# Reading a two-helix binder against the bleomycin resistance protein

The target is the bleomycin resistance protein, which protects cells by binding the antibiotic bleomycin; the sequence used here may be one domain of it. Every structure and every outcome below is a computed prediction, not an assay result, so whether any of these designs really binds is unknown.

The site on the target has two helical stretches, V23 to L30 and K80 to F85. Beside them lie loop residues G31 and N33 and strand residues R34, L35, G36, L38 and R47. It mixes acids (D24, E81), bases (K29, K80, R47) and greasy surface (L30, L35, F85).

Target sequence: MERKSHLLKGIPVLASLNIKKTVDFYQTKLGFNRLGYLDDNYAVIARDNFVVHFWKCNDKIHPENTSCYVDVEDIDTLYKELKTFGVIHPNGTLKNHPYGMREFAILDLDGNLIKFGQEIEN

The binder is a 72-residue minibinder that meets this site with two helices, called helix 1 and helix 2.

Starting binder sequence: QERKEELEEVLEALKIIYKRMISLIENFLEEFGDEPDEKIAKDVKEKFFKIFKYYFKIFLKLIGQFIKILLQ

Modelled complex:
């Protein structure tokens, strides 16, 4: 059988002012409890099928201007979970949007924006 | 009536924290459950217990809130 190349998934690479503090935040607050790599300059962590990388930066402009979008199954349960850990920003609460998505957002400790979305079904 | 709503909120939070602790244990067992203890890196074990203690502290706080509401 002939092999064909195909893309599998996207993996965001976000900026961190302090790698160990970033990993601690994602593990404890966001439940990213699989650690793939860690040193002072780089990290790879995961939750479910979502993998994220962090590179060490020296300027807050990088994380404050970086975002990613995560497709979610059962976004209402995730929202309740994350709300328990106090990480939901008042301006990023769970809403339905006219483009057919139910979404909420958080800012991590350094200002990276993480959007979570689920397609609205009838 | 008001007390019932408060107990239900604490119970919901307890379920969430419980699920976090169970998920942490399950992930650890999946990755390391077949390995002898001495082959598991010290910093991996320390990280696991740090996160577990964080959740356990929250769990105990929620138990205390539950009891406090019952004694009102």
């Amino acid at each position: 059988m002939e092999r064909k190349s195909h893309l599998l998934k996207g993996i965001p690479v976000l900026a961190s002012l302090n790698i160990k503090k970033t990993v601690d935040f994602y593990q404890t607050k966001l439940g990213f409890n699989r650690l793939g790599y860690l040193d002072d300059n780089y990290a790879v962590i995961a939750r479910d099928n979502f993998v994220v990388h962090f590179w060490k930066c020296n300027d807050k402009i990088h994380p404050e201007n970086t975002s990613c979008y995560v497709d979610v199954e059962d976004i209402d349960t995730l929202y309740k979970e994350l709300k328990t850990f106090g990480v939901i920003h008042p301006n990023g609460t769970l809403k339905n949007h006219p483009y057919g998505m139910r979404e909420f957002a958080i800012l991590d400790l350094d200002g990276n924006l993480i959007k979570f979305g689920q397609e609205i079904e009838n | 009536q008001e007390r019932k709503e408060e107990l239900e909120e604490v119970l919901e939070a307890l379920k969430i924290i419980y699920k976090r602790m169970i998920s942490l244990i399950e992930n650890f067992l999946e990755e390391f459950g077949d390995e002898p203890d001495e082959k598991i890196a010290k910093d991996v074990k320390e990280k696991f217990f740090k996160i577990f203690k964080y959740y356990f502290k929250i769990f105990l706080k929620l138990i205390g809130q539950f009891i406090k509401i019952l004694l009102q």

In the starting model, binder I16, I17 and R20 on helix 1 face the target's K80–F85 helix, and N27 sits at N33. On helix 2, binder K47, K50, I51, Y54 and Y55 line up along target D24, Q27, T28, K29 and F85. The reference is always the best design so far, and each variant is compared with it.

## Helix 1 over E81 and F85

What does I16K + R20Q do, putting a charge at one helix 1 position and removing one at another? The variant is predicted to be strongly deleterious, and the starting design stays the reference. In the reference, binder I16 packs against target E81 and T84. Binder R20 forms a salt bridge with E81, hydrogen-bonds to the backbone of T28 and K29, and touches G31 and F85, despite lying near the like-charged R47. The model finds no dependable placement for the variant. Glutamine has no charge to pair with E81, which probably contributes, but the two mutations cannot be separated.

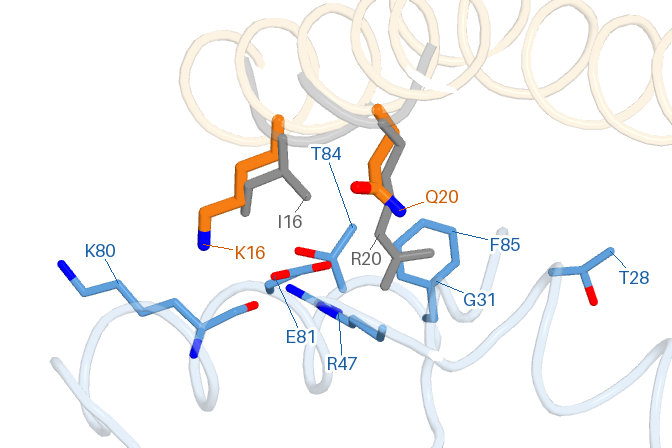
I16K and R20Q laid onto the earlier design's pose, with the old side chains gray, the new ones orange, and target residues T28, G31, R47, K80, E81, T84 and F85 blue. Each close-up shows one of several predicted models, with close polar atoms joined by dashes; the text counts only contacts that most of the models share.

## The N33 to L35 edge

How does E31Q + D43I fare, where two acids with no steady target contact, one on each helix, become a neutral polar residue and a greasy one? Predicted binding is improved, and this variant becomes the reference. Binder Q31 now hydrogen-bonds to the backbone of target L35, and I43 packs against the L35 side of the site. These gains come with losses: K47's hydrogen bond to Q27 and Y54's contact with F85 disappear. A likely reason for the net gain is that a greasy side chain suits L35 better than an acid does, though neither mutation is tested alone.

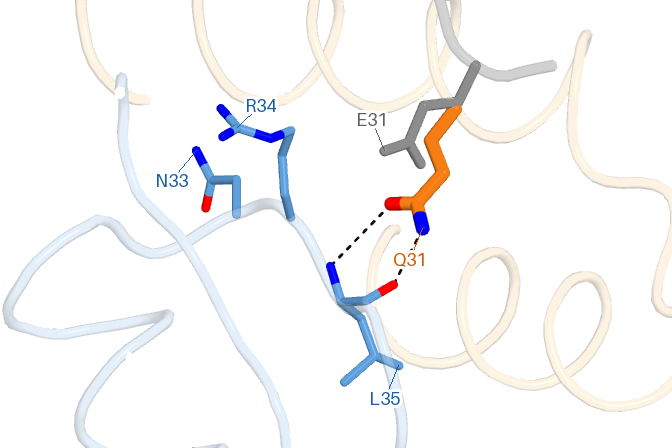
E31Q, shown with target residues N33, R34 and L35.

Can histidine replace the helix 1 arginine while a nearby leucine changes shape, as in R20H + L24I? Predicted binding is sharply reduced, and the reference is kept. Binder R20 holds its salt bridge with target E81 and its hydrogen bonds to the backbone of T28 and K29, while L24 rests on N33. With both changed, no reliable pose emerges. Histidine is shorter than arginine and usually uncharged near neutral pH, so it probably cannot do the same job. What L24I adds is unclear.

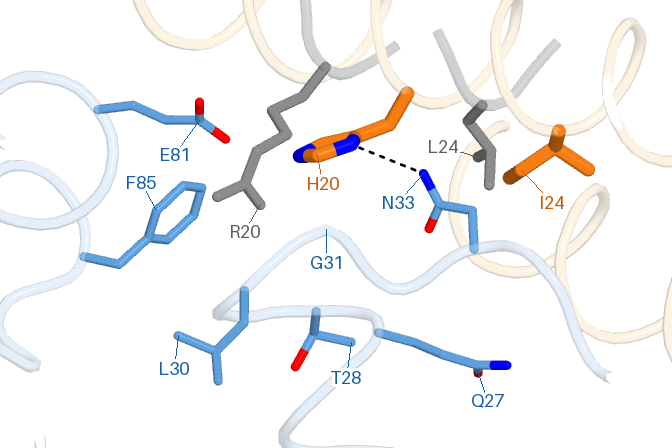
R20H and L24I, shown with target residues Q27, T28, L30, G31, N33, E81 and F85.

What happens when two helix 1 side chains become serine, in A13S + N27S? The variant is predicted to be beneficial and becomes the reference. The contacts hardly move: binder position 13 stays at the fringe of target T84, and position 27 still packs against N33. They do not explain the improvement, nor show which serine matters.

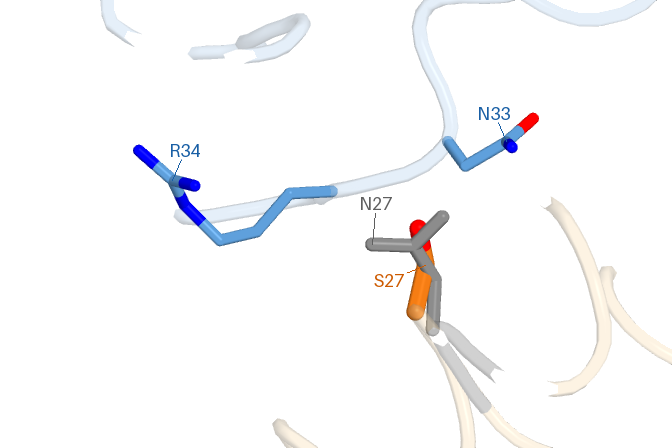
N27S, shown with target residues N33 and R34.

## Helix 1 from K80 to N33, with helix 2 alongside

Does shortening an acid on helix 1 and lengthening a greasy residue on helix 2 help, as in E12D + V44L? Predicted binding is improved, and the variant is carried forward as the reference. Binder E12 has only marginal contact with target K80, whereas D12 packs against it and forms a salt bridge. L44 keeps the contact with L35 that V44 had. Elsewhere, S27 gains a hydrogen bond to the backbone of N33, Q31 reaches R34, and Y54 regains F85. The new pairing of opposite charges at K80 is a plausible contributor, but the gain belongs to the pair of mutations.

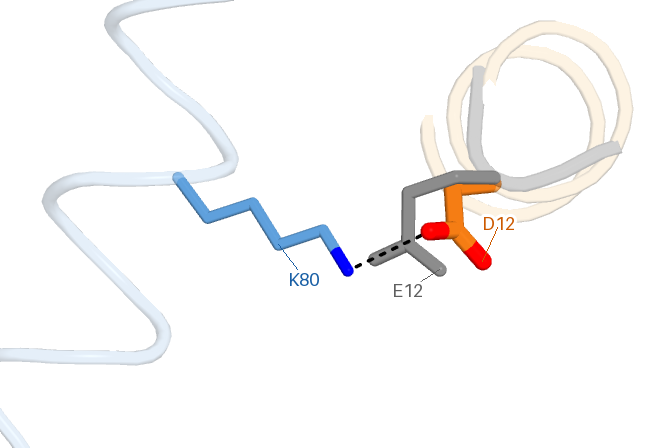
E12D, shown with target residue K80.

Will longer, polar side chains serve on helix 1, in I17Q + S27Q? The variant is predicted to be strongly deleterious, and the reference stands. Binder I17 packs against the aromatic ring of target F85, and S27 hydrogen-bonds to the backbone of N33. After the change, the model no longer places the binder with confidence. Polar glutamine is probably a poor match for greasy F85, though S27Q may also do harm.

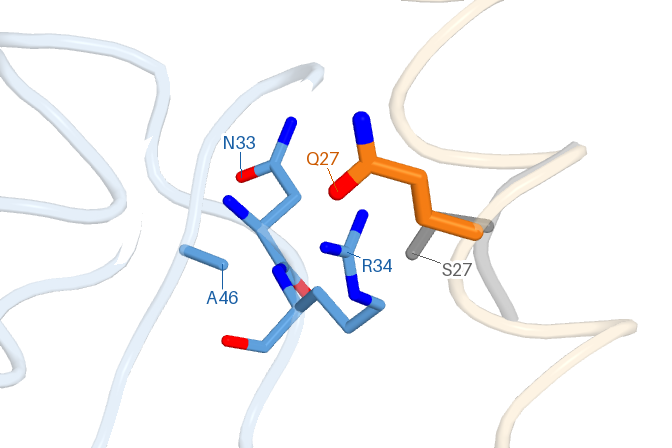
S27Q, shown with target residues N33, R34 and A46.

Does a large aromatic on helix 1 make up for an acid on helix 2, in L24W + L44D? Predicted binding is reduced, though less drastically than in the variant before, and the reference does not change. Binder W24 does gain contact with target Q27 and N33, where L24 only grazes N33. D44, however, loses L35 altogether. A41 picks up a backbone-to-backbone hydrogen bond with L35, while Q31 loses its own bond there and its contact with R34, and R20 leaves L30. An acid in place of a greasy residue at L35 is the likelier cost, by inference.

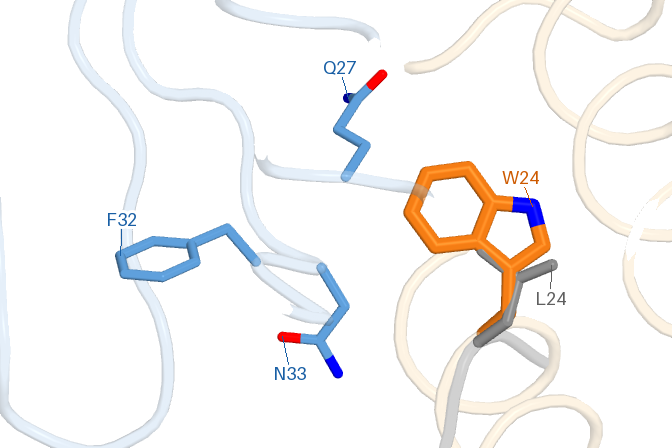
L24W, shown with target residues Q27, F32 and N33.

Is a positive charge alone enough at position 20, when helix 2 also loses a lysine, in R20K + K47A? Predicted binding drops steeply, and the reference is retained. Binder R20 has its full set of contacts here, now including target L30, and K47 forms a salt bridge with D24. The variant has no trustworthy pose. K47A removes a charge that pairs with D24, which may add to the damage, so this result does not isolate the lysine at position 20.

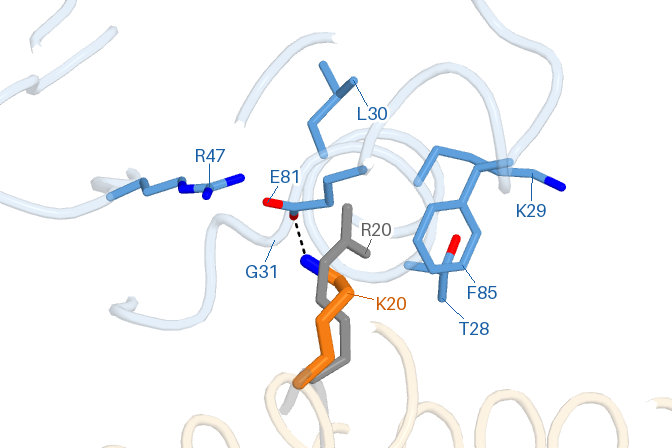
R20K, shown with target residues T28, K29, L30, G31, R47, E81 and F85.

## Helix 2 over Q27 and T28

What do two substitutions on helix 2 bring, I40M + I51T? The variant is predicted to boost binding and becomes the reference. Binder I40 has no steady target contact, but M40 packs against L35. T51 keeps I51's contacts with target Q27 and T28 and adds a hydrogen bond to Q27. S27 also packs against N33, and K47 against V23. Threonine's polar group probably suits polar Q27, while M40 may contribute as well.

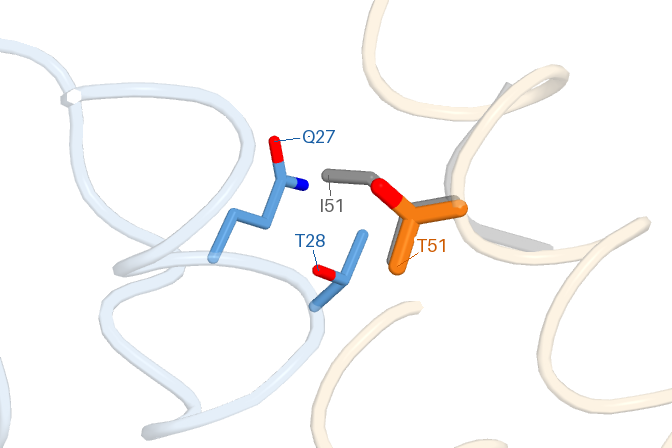
I51T, shown with target residues Q27 and T28.

Can lysine stand in for arginine while a tyrosine on helix 2 becomes glutamine, in R20K + Y54Q? The variant is predicted to be strongly deleterious, and the reference remains. This time the contacts can be read. Binder K20 keeps the salt bridge with target E81 and the packing on E81 and F85, but loses the hydrogen bonds to the backbone of T28 and K29 and the contacts with L30 and G31. Q54 bonds to T28 but gives up F85 and K29. The charge is preserved, so the loss probably reflects the other missing contacts, shared between both positions.

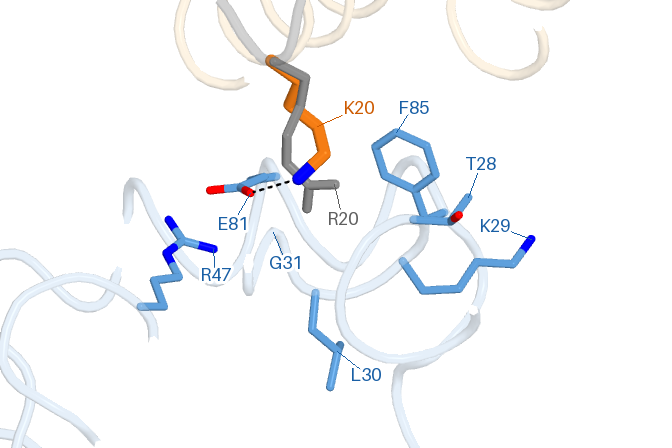
R20K, shown with target residues T28, K29, L30, G31, R47, E81 and F85.

What if an aromatic is added on helix 1 and one removed from helix 2, in Q31Y + Y54S? Predicted binding is greatly reduced, and the reference holds. Binder Y31 still packs against target R34 and hydrogen-bonds to the backbone of L35, and it adds packing on L35, but it loses the bond to the backbone of N33. S54 merely grazes T28, where Y54 packs against T28 and F85 and bonds to K29. Serine is too small to replace the tyrosine ring, which is the likelier main loss.

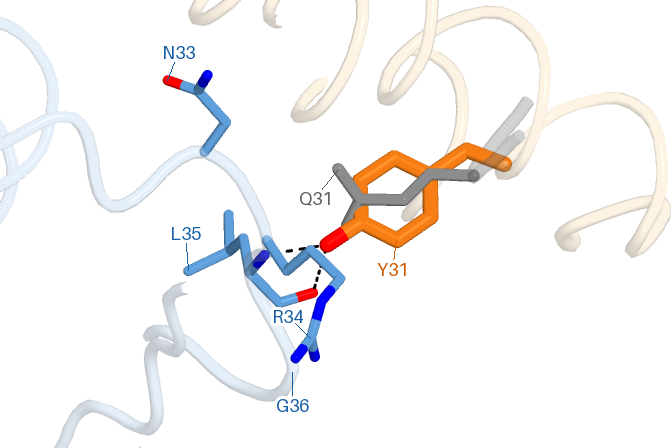
Q31Y, shown with target residues N33, R34, L35 and G36.

How does the F85 region respond to an acid on helix 1 and a purely greasy residue on helix 2, in I17E + Y55I? The variant is predicted to be strongly deleterious and is not carried forward. Binder I17 packs against target F85. Y55 touches T28 and F85 and hydrogen-bonds to the backbone of Q27 and T28. The model gives no firm placement once both change. Glutamate brings charge to a greasy contact and isoleucine's side chain cannot hydrogen-bond, so either could plausibly be at fault.

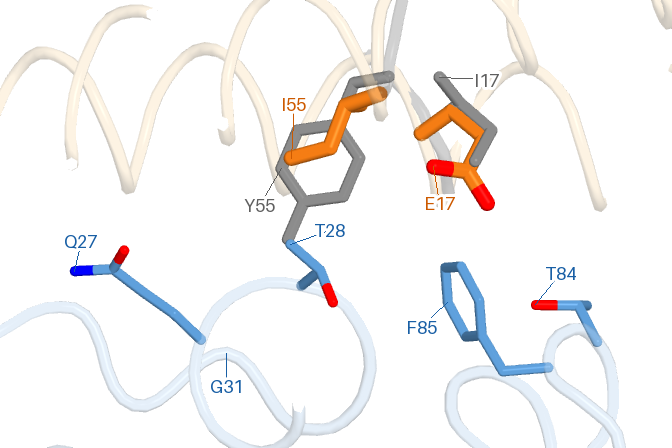
I17E and Y55I, shown with target residues Q27, T28, G31, T84 and F85.

## The middle of helix 1

Does lysine at position 20 fare differently beside a smaller greasy neighbor, in R20K + L24V? Predicted binding is again far lower, and the reference is unchanged. Binder K20 keeps its salt bridge with target E81 and its contact with F85, but loses the hydrogen bonds to the backbone of T28 and K29 and the contacts with L30 and G31. V24 retains only a slight touch on N33. New contacts from S23 to N33 and Q31 to L35 do not compensate. Since L24 contributes little in the reference, the arginine's lost contacts are the likelier cause.

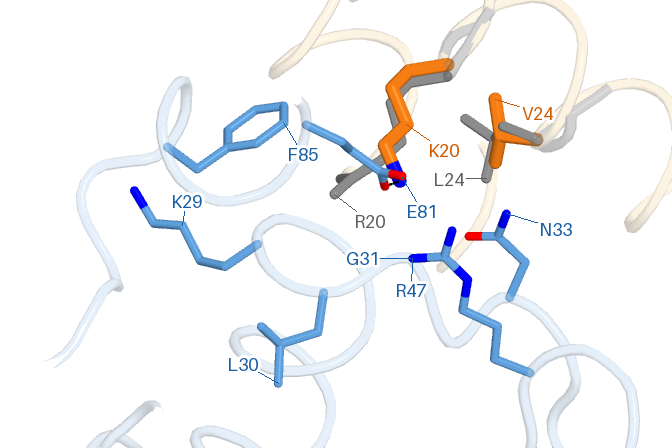
R20K and L24V, shown with target residues K29, L30, G31, N33, R47, E81 and F85.

What follows from a small polar residue at two basic positions, in R20S + K47S? The variant is predicted to diminish binding severely, and the reference stays in place. Binder R20 supplies the E81 salt bridge and the backbone bonds at target T28 and K29, while K47 packs against V23. No convincing pose is found for the variant. Serine is short and uncharged, so it probably cannot reach or pair as arginine does, although K47S is a second possible source of loss.

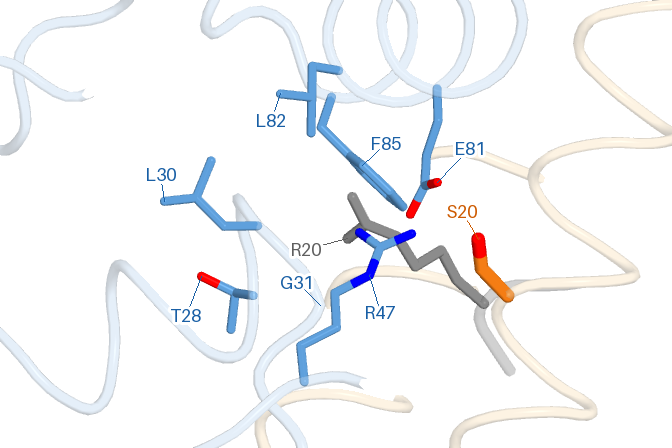
R20S, shown with target residues T28, L30, G31, R47, E81, L82 and F85.

Does an acid near K80 offset a neutral residue at position 20, in I16E + R20N? Predicted binding is reduced by a wide margin, and the reference persists. Binder I16 packs against target K80, E81 and T84, next to R20 with its salt bridge to E81. The model cannot settle the variant at the site. Glutamate could in principle attract K80, but it also brings like charge to E81, and asparagine gives up the arginine's charge. The shares of the two mutations remain unknown.

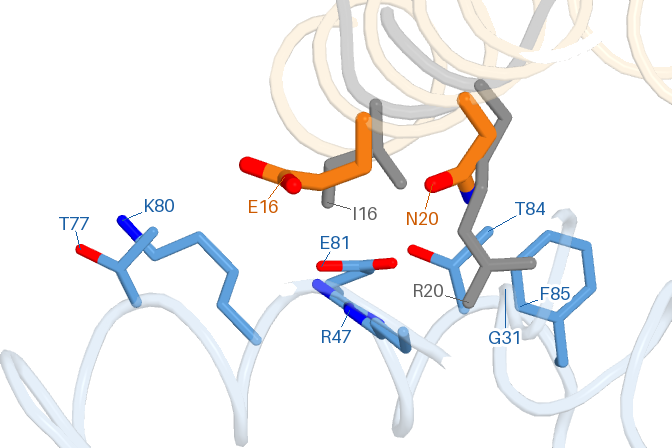
I16E and R20N, shown with target residues G31, R47, T77, K80, E81, T84 and F85.

Could an aromatic at position 20 exploit F85, in D12S + R20F? The variant is predicted to be strongly deleterious, so the reference does not move. Binder D12 pairs with target K80, and R20 pairs with E81. Both salt bridges depend on charges that serine and phenylalanine lack, and the variant has no credible pose. Losing those charges is a reasonable explanation, without saying which matters more.

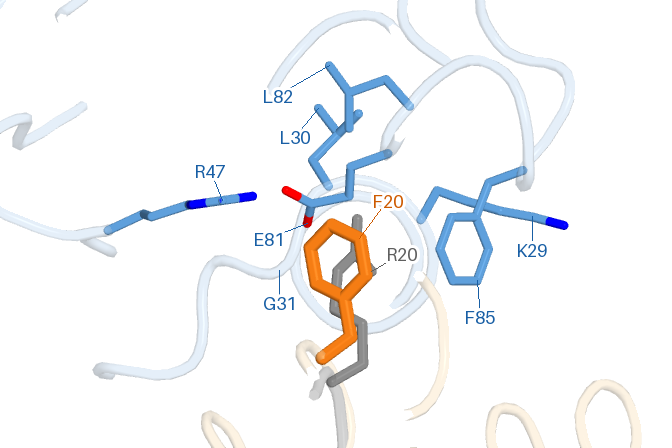
R20F laid onto the earlier design's pose, shown with target residues K29, L30, G31, R47, E81, L82 and F85.

## Helix 2 from D24 to L38

Can helix 2 trade a lysine and a tyrosine for two other aromatics, in K50Y + Y54W? Predicted binding is essentially unchanged, and the reference is kept. Binder Y50 loses the salt bridge with target D24 but still packs there and adds T28. W54 loses the hydrogen bond to K29 but packs against K29 as well as T28 and F85. The gains and losses appear to balance, perhaps because tryptophan keeps an aromatic ring at F85.

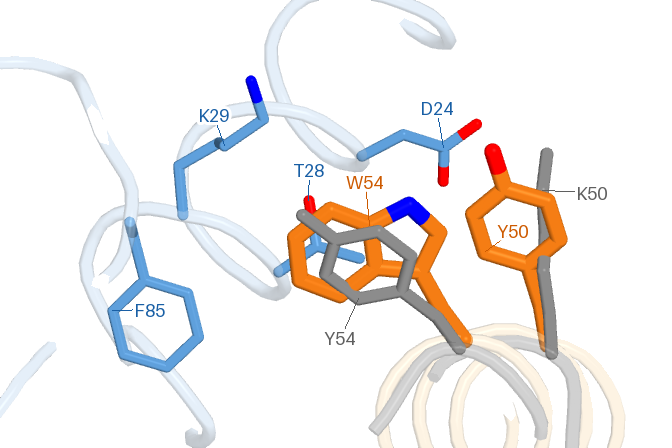
K50Y and Y54W, shown with target residues D24, T28, K29 and F85.

What does R20S do when its partner is a bulkier greasy residue on helix 2, in R20S + I43F? Predicted binding is far weaker, and the reference is not replaced. Binder I43 only skims target L35 and L38, whereas R20 makes the E81 salt bridge and the backbone bonds at T28 and K29. The variant yields no reliable pose. With so little contact at I43, the loss of arginine's charge and length is the likelier reason, though I43F is not cleared.

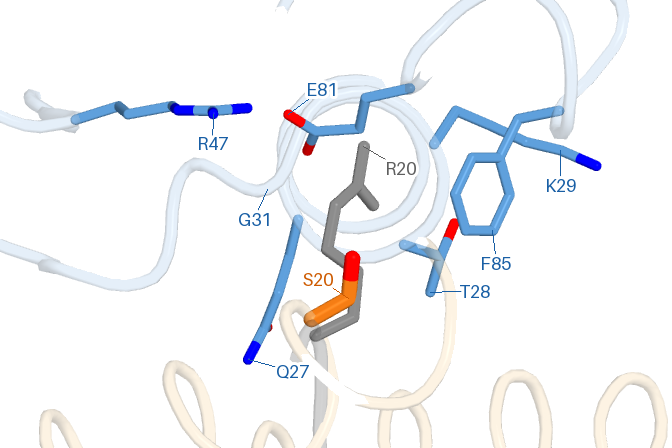
R20S laid onto the earlier design's pose, shown with target residues Q27, T28, K29, G31, R47, E81 and F85.

## The complete interface

The best design overall is the reference set by I40M + I51T, which also carries E31Q, D43I, A13S, N27S, E12D and V44L. Its predicted binding is far better than the starting design's, and its modelled interface is confident.

Final binder sequence: QERKEELEEVLDSLKIIYKRMISLIESFLEQFGDEPDEKMAKILKEKFFKTFKYYFKIFLKLIGQFIKILLQ

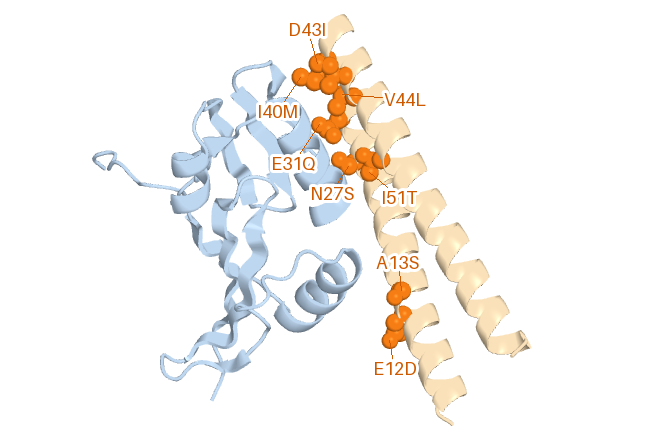
The whole final complex, with the target pale blue, the binder pale orange, and the side chains that differ from the start shown as orange spheres.

## What this target wants from a binder

The predictions favor an arginine at binder position 20 above all. Glutamine, histidine, lysine, serine, asparagine and phenylalanine all accompany large losses there. Each comes with a second mutation, but the partners vary and the result does not. Lysine is the most instructive case: even when it keeps the salt bridge with target E81, it misses the backbone of T28 and K29.

Around that arginine, the predictions favor greasy side chains at positions 16 and 17, against the K80–F85 helix. Charged or polar replacements there always coincide with large losses, though never alone. An aspartate at position 12 suits K80.

On helix 2, position 54 seems to want an aromatic: tryptophan is tolerated, while glutamine and serine appear in much poorer variants. Tyrosine at 55 looks worth keeping for its contacts with Q27, T28 and F85, on the evidence of one paired test. Threonine at 51 fits Q27 and T28. Position 50 seems flexible, since tyrosine there, paired with Y54W, costs nothing overall.

Near L35, greasy residues at 40 and 44 and a glutamine at 31 are favored, and an acid at 44 is best avoided. Positions 24 and 47 remain unresolved, because every change there arrives with another that could explain the loss.